Reshaping a minibinder against a penicillinase repressor

This site on the penicillinase repressor from Planctomycetia poses a problem of mixed chemistry. Its helices present a broad spread of leucine, isoleucine, valine and methionine, bordered by charged and polar side chains. A binder must cover the greasy surface without crowding it, while leaving the polar groups access to partners or water.

Target sequence: MPEIDIDVTDTELSVLEILWAHPEGIAVREIVLKLYGRHEHSLHGGVKSFLDRLLEKGLVAVDKSGFAHRFSAVLDRQEFVGLQLKKMAESHFGGSLAPMLLSLVDQVKLSEKQRASIEKIIKNIKD

Starting binder, 63 residues in three helices: SPGGEVFRKMSKKNLRFILNVLIEHLEAWKSELENSPEAGTPEVKEMIEQIGLLIDVFKEQAQ

Here is the predicted structure of the unmutated complex.
């Protein structure tokens, strides 16, 4: 069964950010230009390798119907972040987003009044 | 503490990315409330202030 693996490297995230800006799909040459500002043969191989890993993770799809293969993100930007947060909540906070978001908030020093105000708003956020 | 350590182990790029998406959602919600017919009520004014505080916290962490 194909599963989505949302554990990505910083470079893989950079590729996904480019794909989210091009929902119609984008070819390797254009990805190279956006990542590096230039074309060189050696850069194509690296970008193709990042795309292959993202394909294996279920995060990228390829359309092979045209002259150039076009790559697109499987999840949109918001869906990707939602799954990352959900996985973290499941691993460490019993599957609930509210305690996870409060844990993030508690890393900043806040007065008791500020913290209570933030807690009220976080509890209004739907899972 | 296991709760706080999961965020400290995440790459700074990924954490900042997550925080920026959350900020975008909160800013949209705050704007929706500011433009609603109920924006002048004490209840909605308090929600707007609370959302603003949460945005400020996430922006501080995203630096």

All structures and binding effects here are computed, and none rests on an experiment. Swaps are always in the binder, and the residues they contact belong to the target. Each variant is built on the running best and compared with it.

1. Let's talk about p.Phe17Met in helix 2 and p.Ile51Tyr in helix 3. Phe17 rests against target Leu13, Trp20, Arg77, Phe80 and Val81, and Ile51 against Ile121. The pair is predicted to help binding and becomes the running best. Both new residues keep the old partners, so contacts offer little explanation, though flexible methionine may settle more easily than a rigid ring.

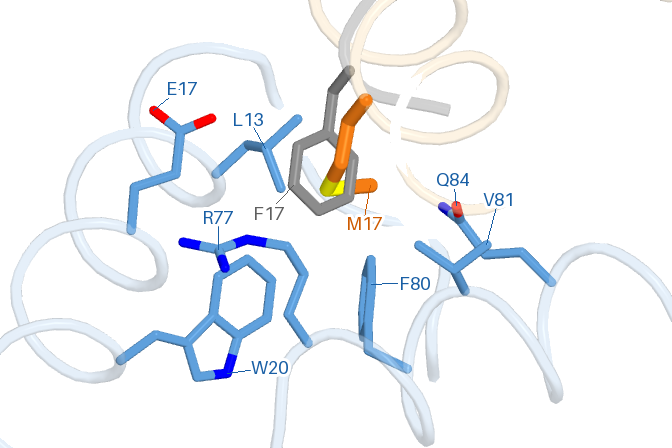
The p.Phe17Met swap near target Leu13, Trp20 and Phe80, with the old side chain gray, the new orange and target residues blue. Only one of the repeated predictions is pictured each time, with dashes for its possible hydrogen bonds; the text counts only contacts that most of the models share.

2. Next come p.Arg8Lys in helix 1, where arginine grazes target Gln107, and p.Val21Ile in helix 2, where valine meets Arg77 and Val81. Grafting them onto the running best loosens its predicted grip. Lys8 finds no lasting partner, and Ile21 keeps valine's. The extra carbon may crowd a snug site, but either swap could be responsible.

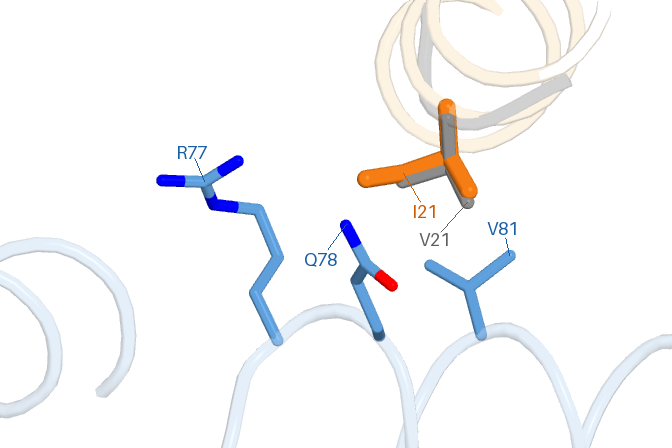
The p.Val21Ile swap beside target Arg77, Gln78 and Val81.

3. Helix 3 receives p.Gln50Tyr and p.Val57Ile. Gln50 lies against target Ser117 and Ile121, and Val57 against Val108 and Leu110. With the running best as the baseline, predicted affinity falls sharply. Both keep their partners and Ile57 adds Ile118, but binder Leu54 loses Ile122. Added bulk may disturb how the helix sits.

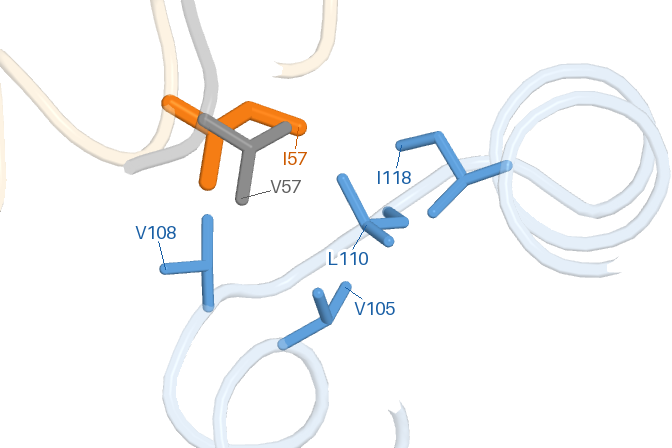
The p.Val57Ile swap among target Val105, Val108, Leu110 and Ile118.

4. In helix 2, p.His25Asn replaces a residue that only brushes target Gln78. In helix 3, p.Gln61Leu replaces one that touches Val108 and hydrogen-bonds to the Leu104 backbone. Following these swaps, the complex shows improved predicted binding, and both carry forward. Asn25 hydrogen-bonds to Gln78, and Leu61 nestles against Leu104 and Val108. Matching polar with polar and greasy with greasy plausibly outweighs the hydrogen bonds lost at binder positions 61 and 4.

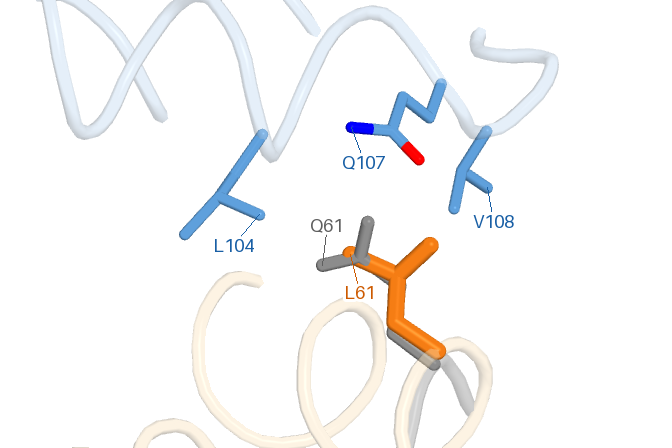
The p.Gln61Leu swap beside target Leu104, Gln107 and Val108.

5. Consider p.Tyr51Leu and p.Leu54Ile in helix 3. Both old residues touch target Ile121, and Leu54 also meets Ile118 and Ile122. Computed binding barely changes, and the running best stays. Leu51 holds Ile121, while Ile54 trades it for Val105, apparently exchanging one nonpolar contact for a comparable one.

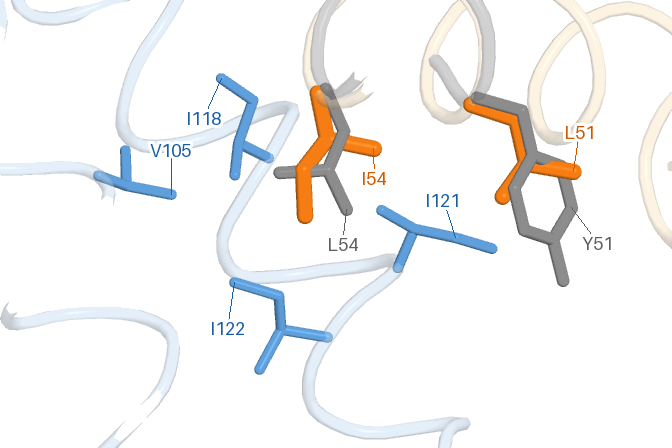
The p.Leu54Ile and p.Tyr51Leu swaps near target Val105, Ile118, Ile121 and Ile122.

6. This variant combines p.Phe7Trp in helix 1 with p.Met17Leu. Phe7 covers target Met88, Met100 and Leu104, while Met17 meets Leu13, Trp20, Phe80 and Val81. The graft improves the predicted grip and becomes the running best. Trp7 keeps the packing and adds hydrogen bonds to Ser103 and the Met100 backbone, and Leu17 adds Arg77. Indole offers a donor that phenylalanine lacks, a plausible advantage, although the two swaps cannot be separated.

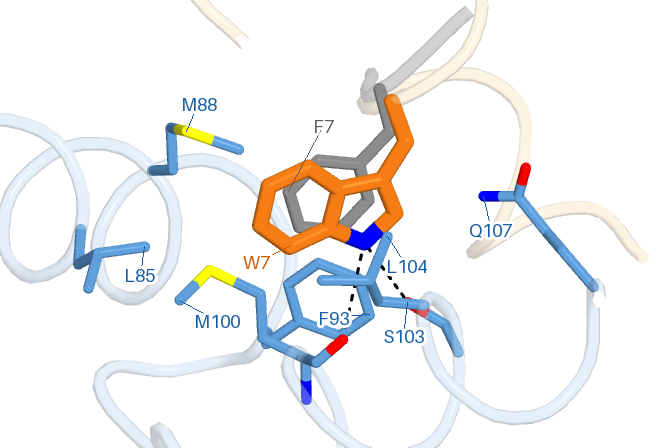
The p.Phe7Trp swap among target Met88, Met100, Ser103 and Leu104.

7. Here p.Trp29Tyr in helix 2 accompanies a return of p.Val57Ile. Trp29 touches target Ile125, and Val57 touches Val105, Val108 and Leu110. Predicted affinity stays near baseline, so neither is kept. Tyr29 loses steady contact, and Ile57 again adds Ile118. This tolerance points to Tyr50 as the likelier trouble in variant 3, though the background has changed.

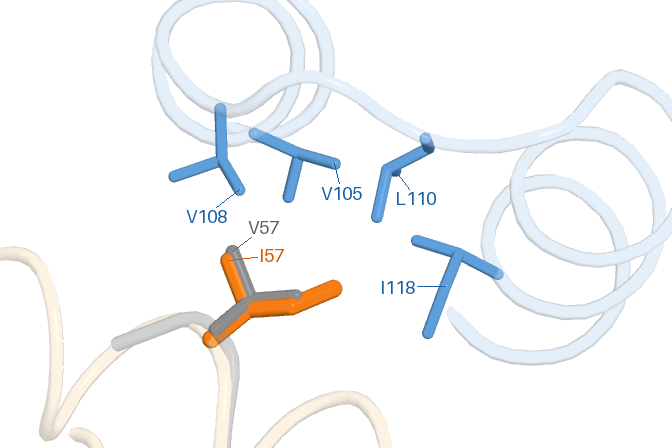
The p.Val57Ile swap with target Val105, Val108, Leu110 and Ile118.

8. The swaps are p.Asn14Val in helix 2 and p.Phe58Tyr in helix 3. Asn14 touches target Leu13 and hydrogen-bonds to Gln84, while Phe58 lies on Leu104 and Val105. The modelled complex shows impaired binding. Val14 cannot make that bond and hardly reaches either partner. Tyr58 keeps its contacts but brings a hydroxyl to a greasy patch, so either change could be costly.

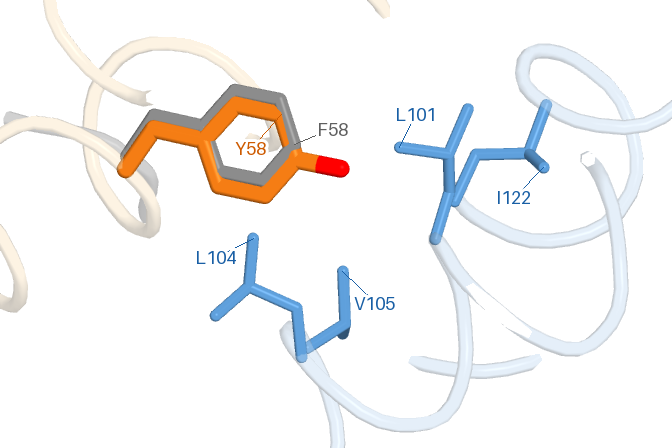
The p.Phe58Tyr swap near target Leu101, Leu104, Val105 and Ile122.

9. Take p.Glu46Arg and p.Tyr51Phe in helix 3, where Glu46 skims target Lys120 and Tyr51 leans on Ile121. They make no real difference to predicted binding and are set aside. Arg46 has no steady partner, and Phe51 retains Ile121, suggesting that neither the acid nor the hydroxyl contributes much.

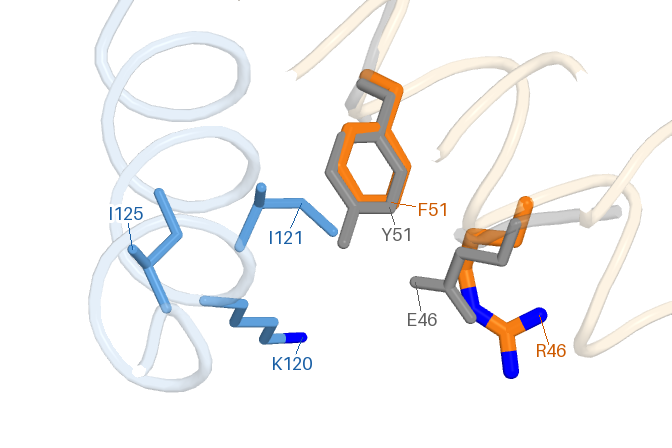
The p.Tyr51Phe and p.Glu46Arg swaps near target Lys120, Ile121 and Ile125.

10. In helix 2, p.Lys13Thr removes a lysine that lies along target Asp10, Leu13 and Ser14 and forms a salt bridge with Glu17. It comes with p.Tyr51Leu, opposite Ile121. Grafting both leaves the predicted grip essentially unchanged. Short Thr13 only grazes Asp10 and Leu13, and Leu51 keeps Ile121. The bridge may be worth little in competition with water, or new contacts elsewhere may compensate.

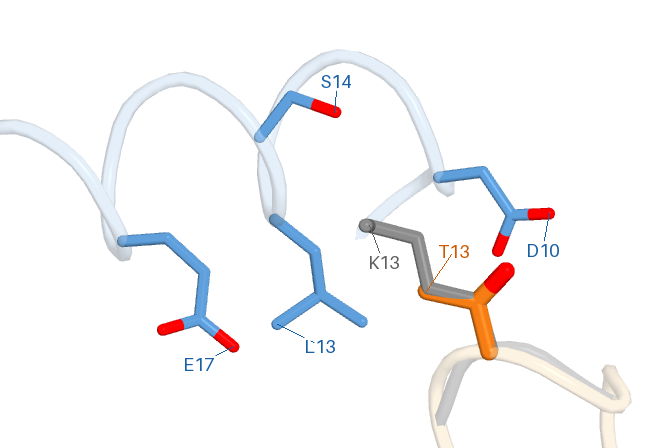
The p.Lys13Thr swap beside target Asp10, Leu13, Ser14 and Glu17.

11. Now p.Glu24Gln in helix 2 neutralizes the salt-bridge partner of target Arg77, while p.Tyr51Phe again alters the ring on Ile121. Against the running best, computed affinity holds about level. Phe51 keeps its contact, Gln24 merely brushes Gln78, and binder Lys13 also loses its bridge. Neither ion pair appears essential.

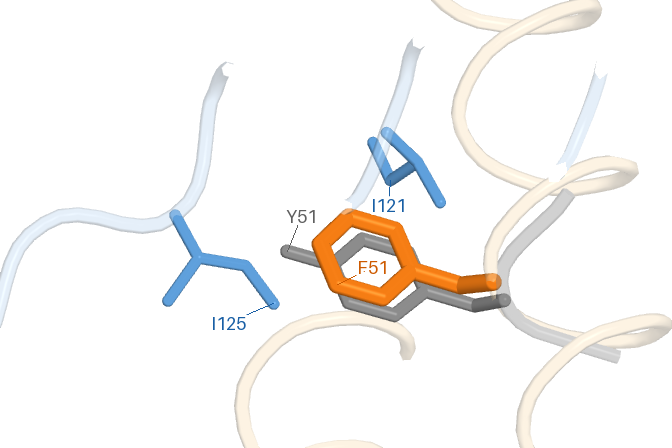
The p.Tyr51Phe swap beside target Ile121 and Ile125.

12. Helix 2 takes p.Lys13Arg and p.Leu26Phe. Lys13 pairs with target Glu17 and touches Asp10, Leu13 and Ser14, whereas Leu26 scarcely reaches Ile125. Afterward, the complex shows much the same predicted binding. Arg13 keeps the bridge and hydrogen-bonds to Ser14 but leaves Leu13. Phe26 gains Ile125 as binder Trp29 loses it, so gains and losses may cancel.

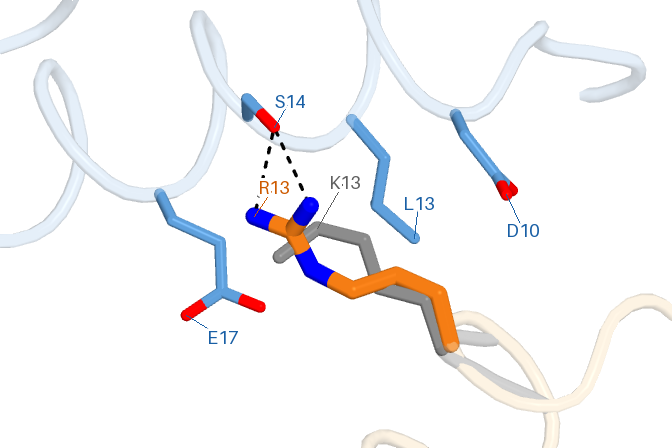
The p.Lys13Arg swap beside target Asp10, Leu13, Ser14 and Glu17.

13. Turn to p.Asn14Gln, which lengthens the amide facing target Leu13 and Gln84, and p.Tyr51Ile, which restores the starting residue opposite Ile121. Predicted binding is about the same. Both keep their contacts, including the Gln84 hydrogen bond. That isoleucine serves here hints that Met17 mattered more than Tyr51 in variant 1.

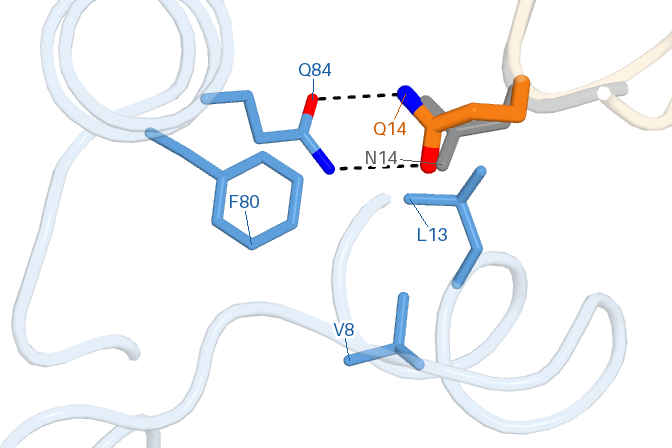
The p.Asn14Gln swap near target Leu13, Phe80 and Gln84.

14. In helix 3, p.Gln50Ser shortens a residue touching target Ser117 and Ile121, and p.Glu60Val replaces one touching Val108. The graft leaves the modelled grip about where it was. Ser50 keeps both partners, while Val60 has none. Position 50 seems to accept shrinking more readily than a bulky ring.

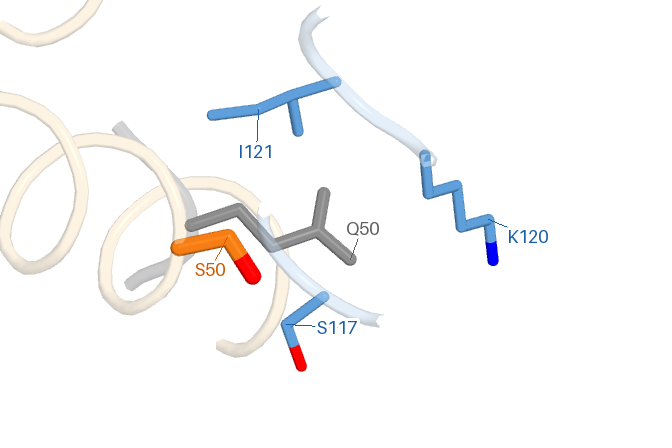
The p.Gln50Ser swap near target Ser117, Lys120 and Ile121.

15. Rings enter through p.Leu19Phe in helix 2 and p.Met47Phe in helix 3. Leu19 contacts target Leu104, and Met47 just reaches Ile121. Relative to the running best, they lower predicted affinity. Phe19 keeps Leu104 and Phe47 settles on Ile121, but binder Phe58 loses Val105. One or both rings may displace neighbouring side chains.

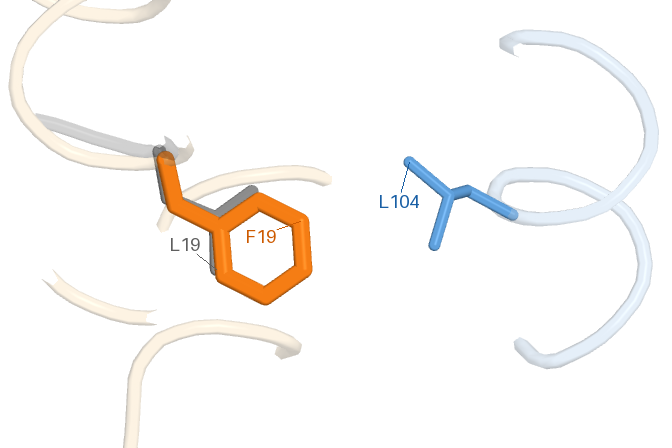
The p.Leu19Phe swap beside target Leu104.

16. Next, p.Val21Leu alters the residue against target Arg77 and Val81, and p.Leu53Asp in helix 3 alters the one against Gln114 and Ile118. Following these swaps, predicted binding is impaired. Leu21 shifts from Arg77 to Gln78. Asp53 gains a hydrogen bond to Ser117 but loses Gln114 and places a charge against Ile118. That charge may be costly, and the result also fits crowding at position 21, as in variant 2.

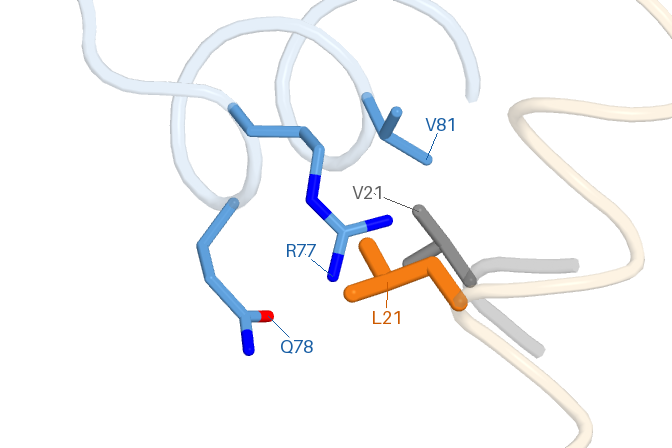
The p.Val21Leu swap beside target Arg77, Gln78 and Val81.

17. Look at p.Leu17Ile and p.Glu24Phe. Leu17 meets target Leu13, Trp20, Arg77, Phe80 and Val81, and Glu24 pairs with Arg77. Computed binding hardly moves. Ile17 keeps only Leu13 and Trp20 while adding Glu17, and Phe24 just skims Gln78. The contacts do not explain why these losses are tolerated.

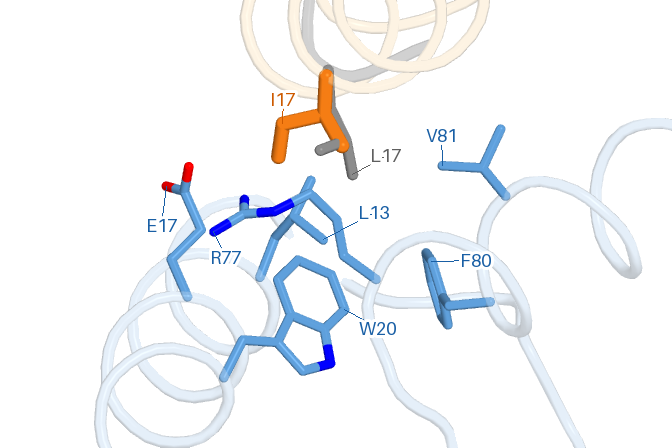
The p.Leu17Ile swap among target Leu13, Glu17, Trp20, Arg77, Phe80 and Val81.

18. In helix 1, p.Val6Ile enlarges the residue on target His92, alongside p.Asn14Gln opposite Leu13 and Gln84. Grafting them leaves the predicted grip about unchanged, and the running best stands. Ile6 adds Met88 and Phe93, and Gln14 preserves its hydrogen bond. Extra contact here apparently brings little benefit.

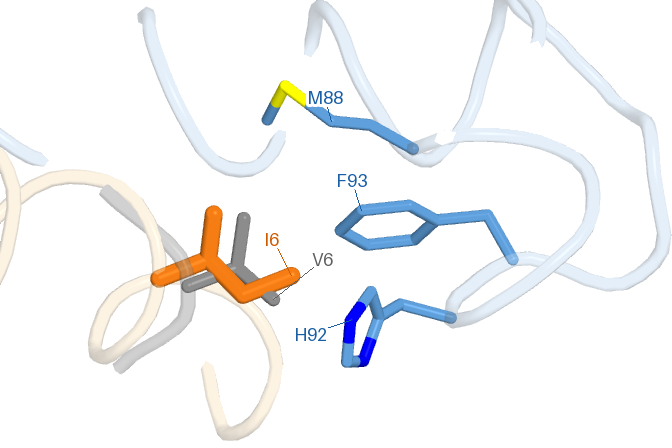
The p.Val6Ile swap near target Met88, His92 and Phe93.

The overall best is variant 6, carrying p.Phe7Trp, p.Phe17Leu, p.His25Asn, p.Ile51Tyr and p.Gln61Leu. It is predicted to bind far better than the starting design, with a confidently modelled interface.

Final binder: SPGGEVWRKMSKKNLRLILNVLIENLEAWKSELENSPEAGTPEVKEMIEQYGLLIDVFKELAQ

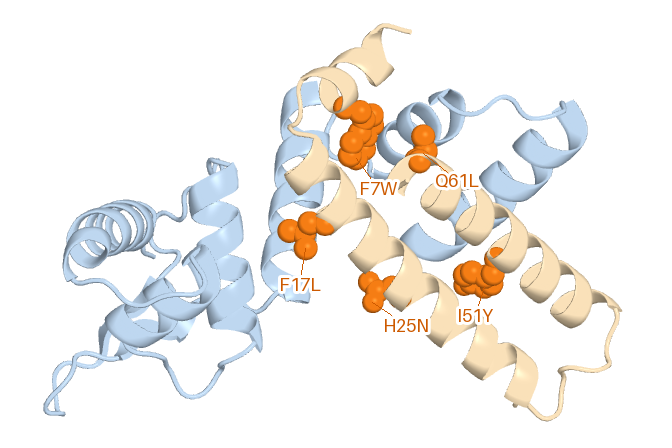
The whole final complex, with the target pale blue, the binder pale orange and side chains that differ from the start as orange spheres.

For this target, the predictions favor closely fitted nonpolar side chains with a few well-placed hydrogen bonds. Binder Trp7 covers target Met88, Met100 and Leu104 while bonding to Ser103 and the Met100 backbone. Leu19, Val57, Phe58 and Leu61 cover the target patch from Leu104 to Leu110, and Leu53 and Leu54 continue onto Ile118 and Ile122. Near target Trp20 and Val81, the preference is for a medium aliphatic residue at binder position 17 and compact valine at 21. Amides suit positions 14 and 25, facing target Gln84 and Gln78.

Binder position 51 accepts several hydrophobic side chains, and the salt bridges from 13 and 24 appear dispensable. The predictions argue against tyrosine at 50 most strongly, and also against larger residues at 21, rings at 19 and 47, valine at 14, charge at 53 and a hydroxyl at 58. Because every swap comes in a pair, these preferences remain inferences about the individual positions.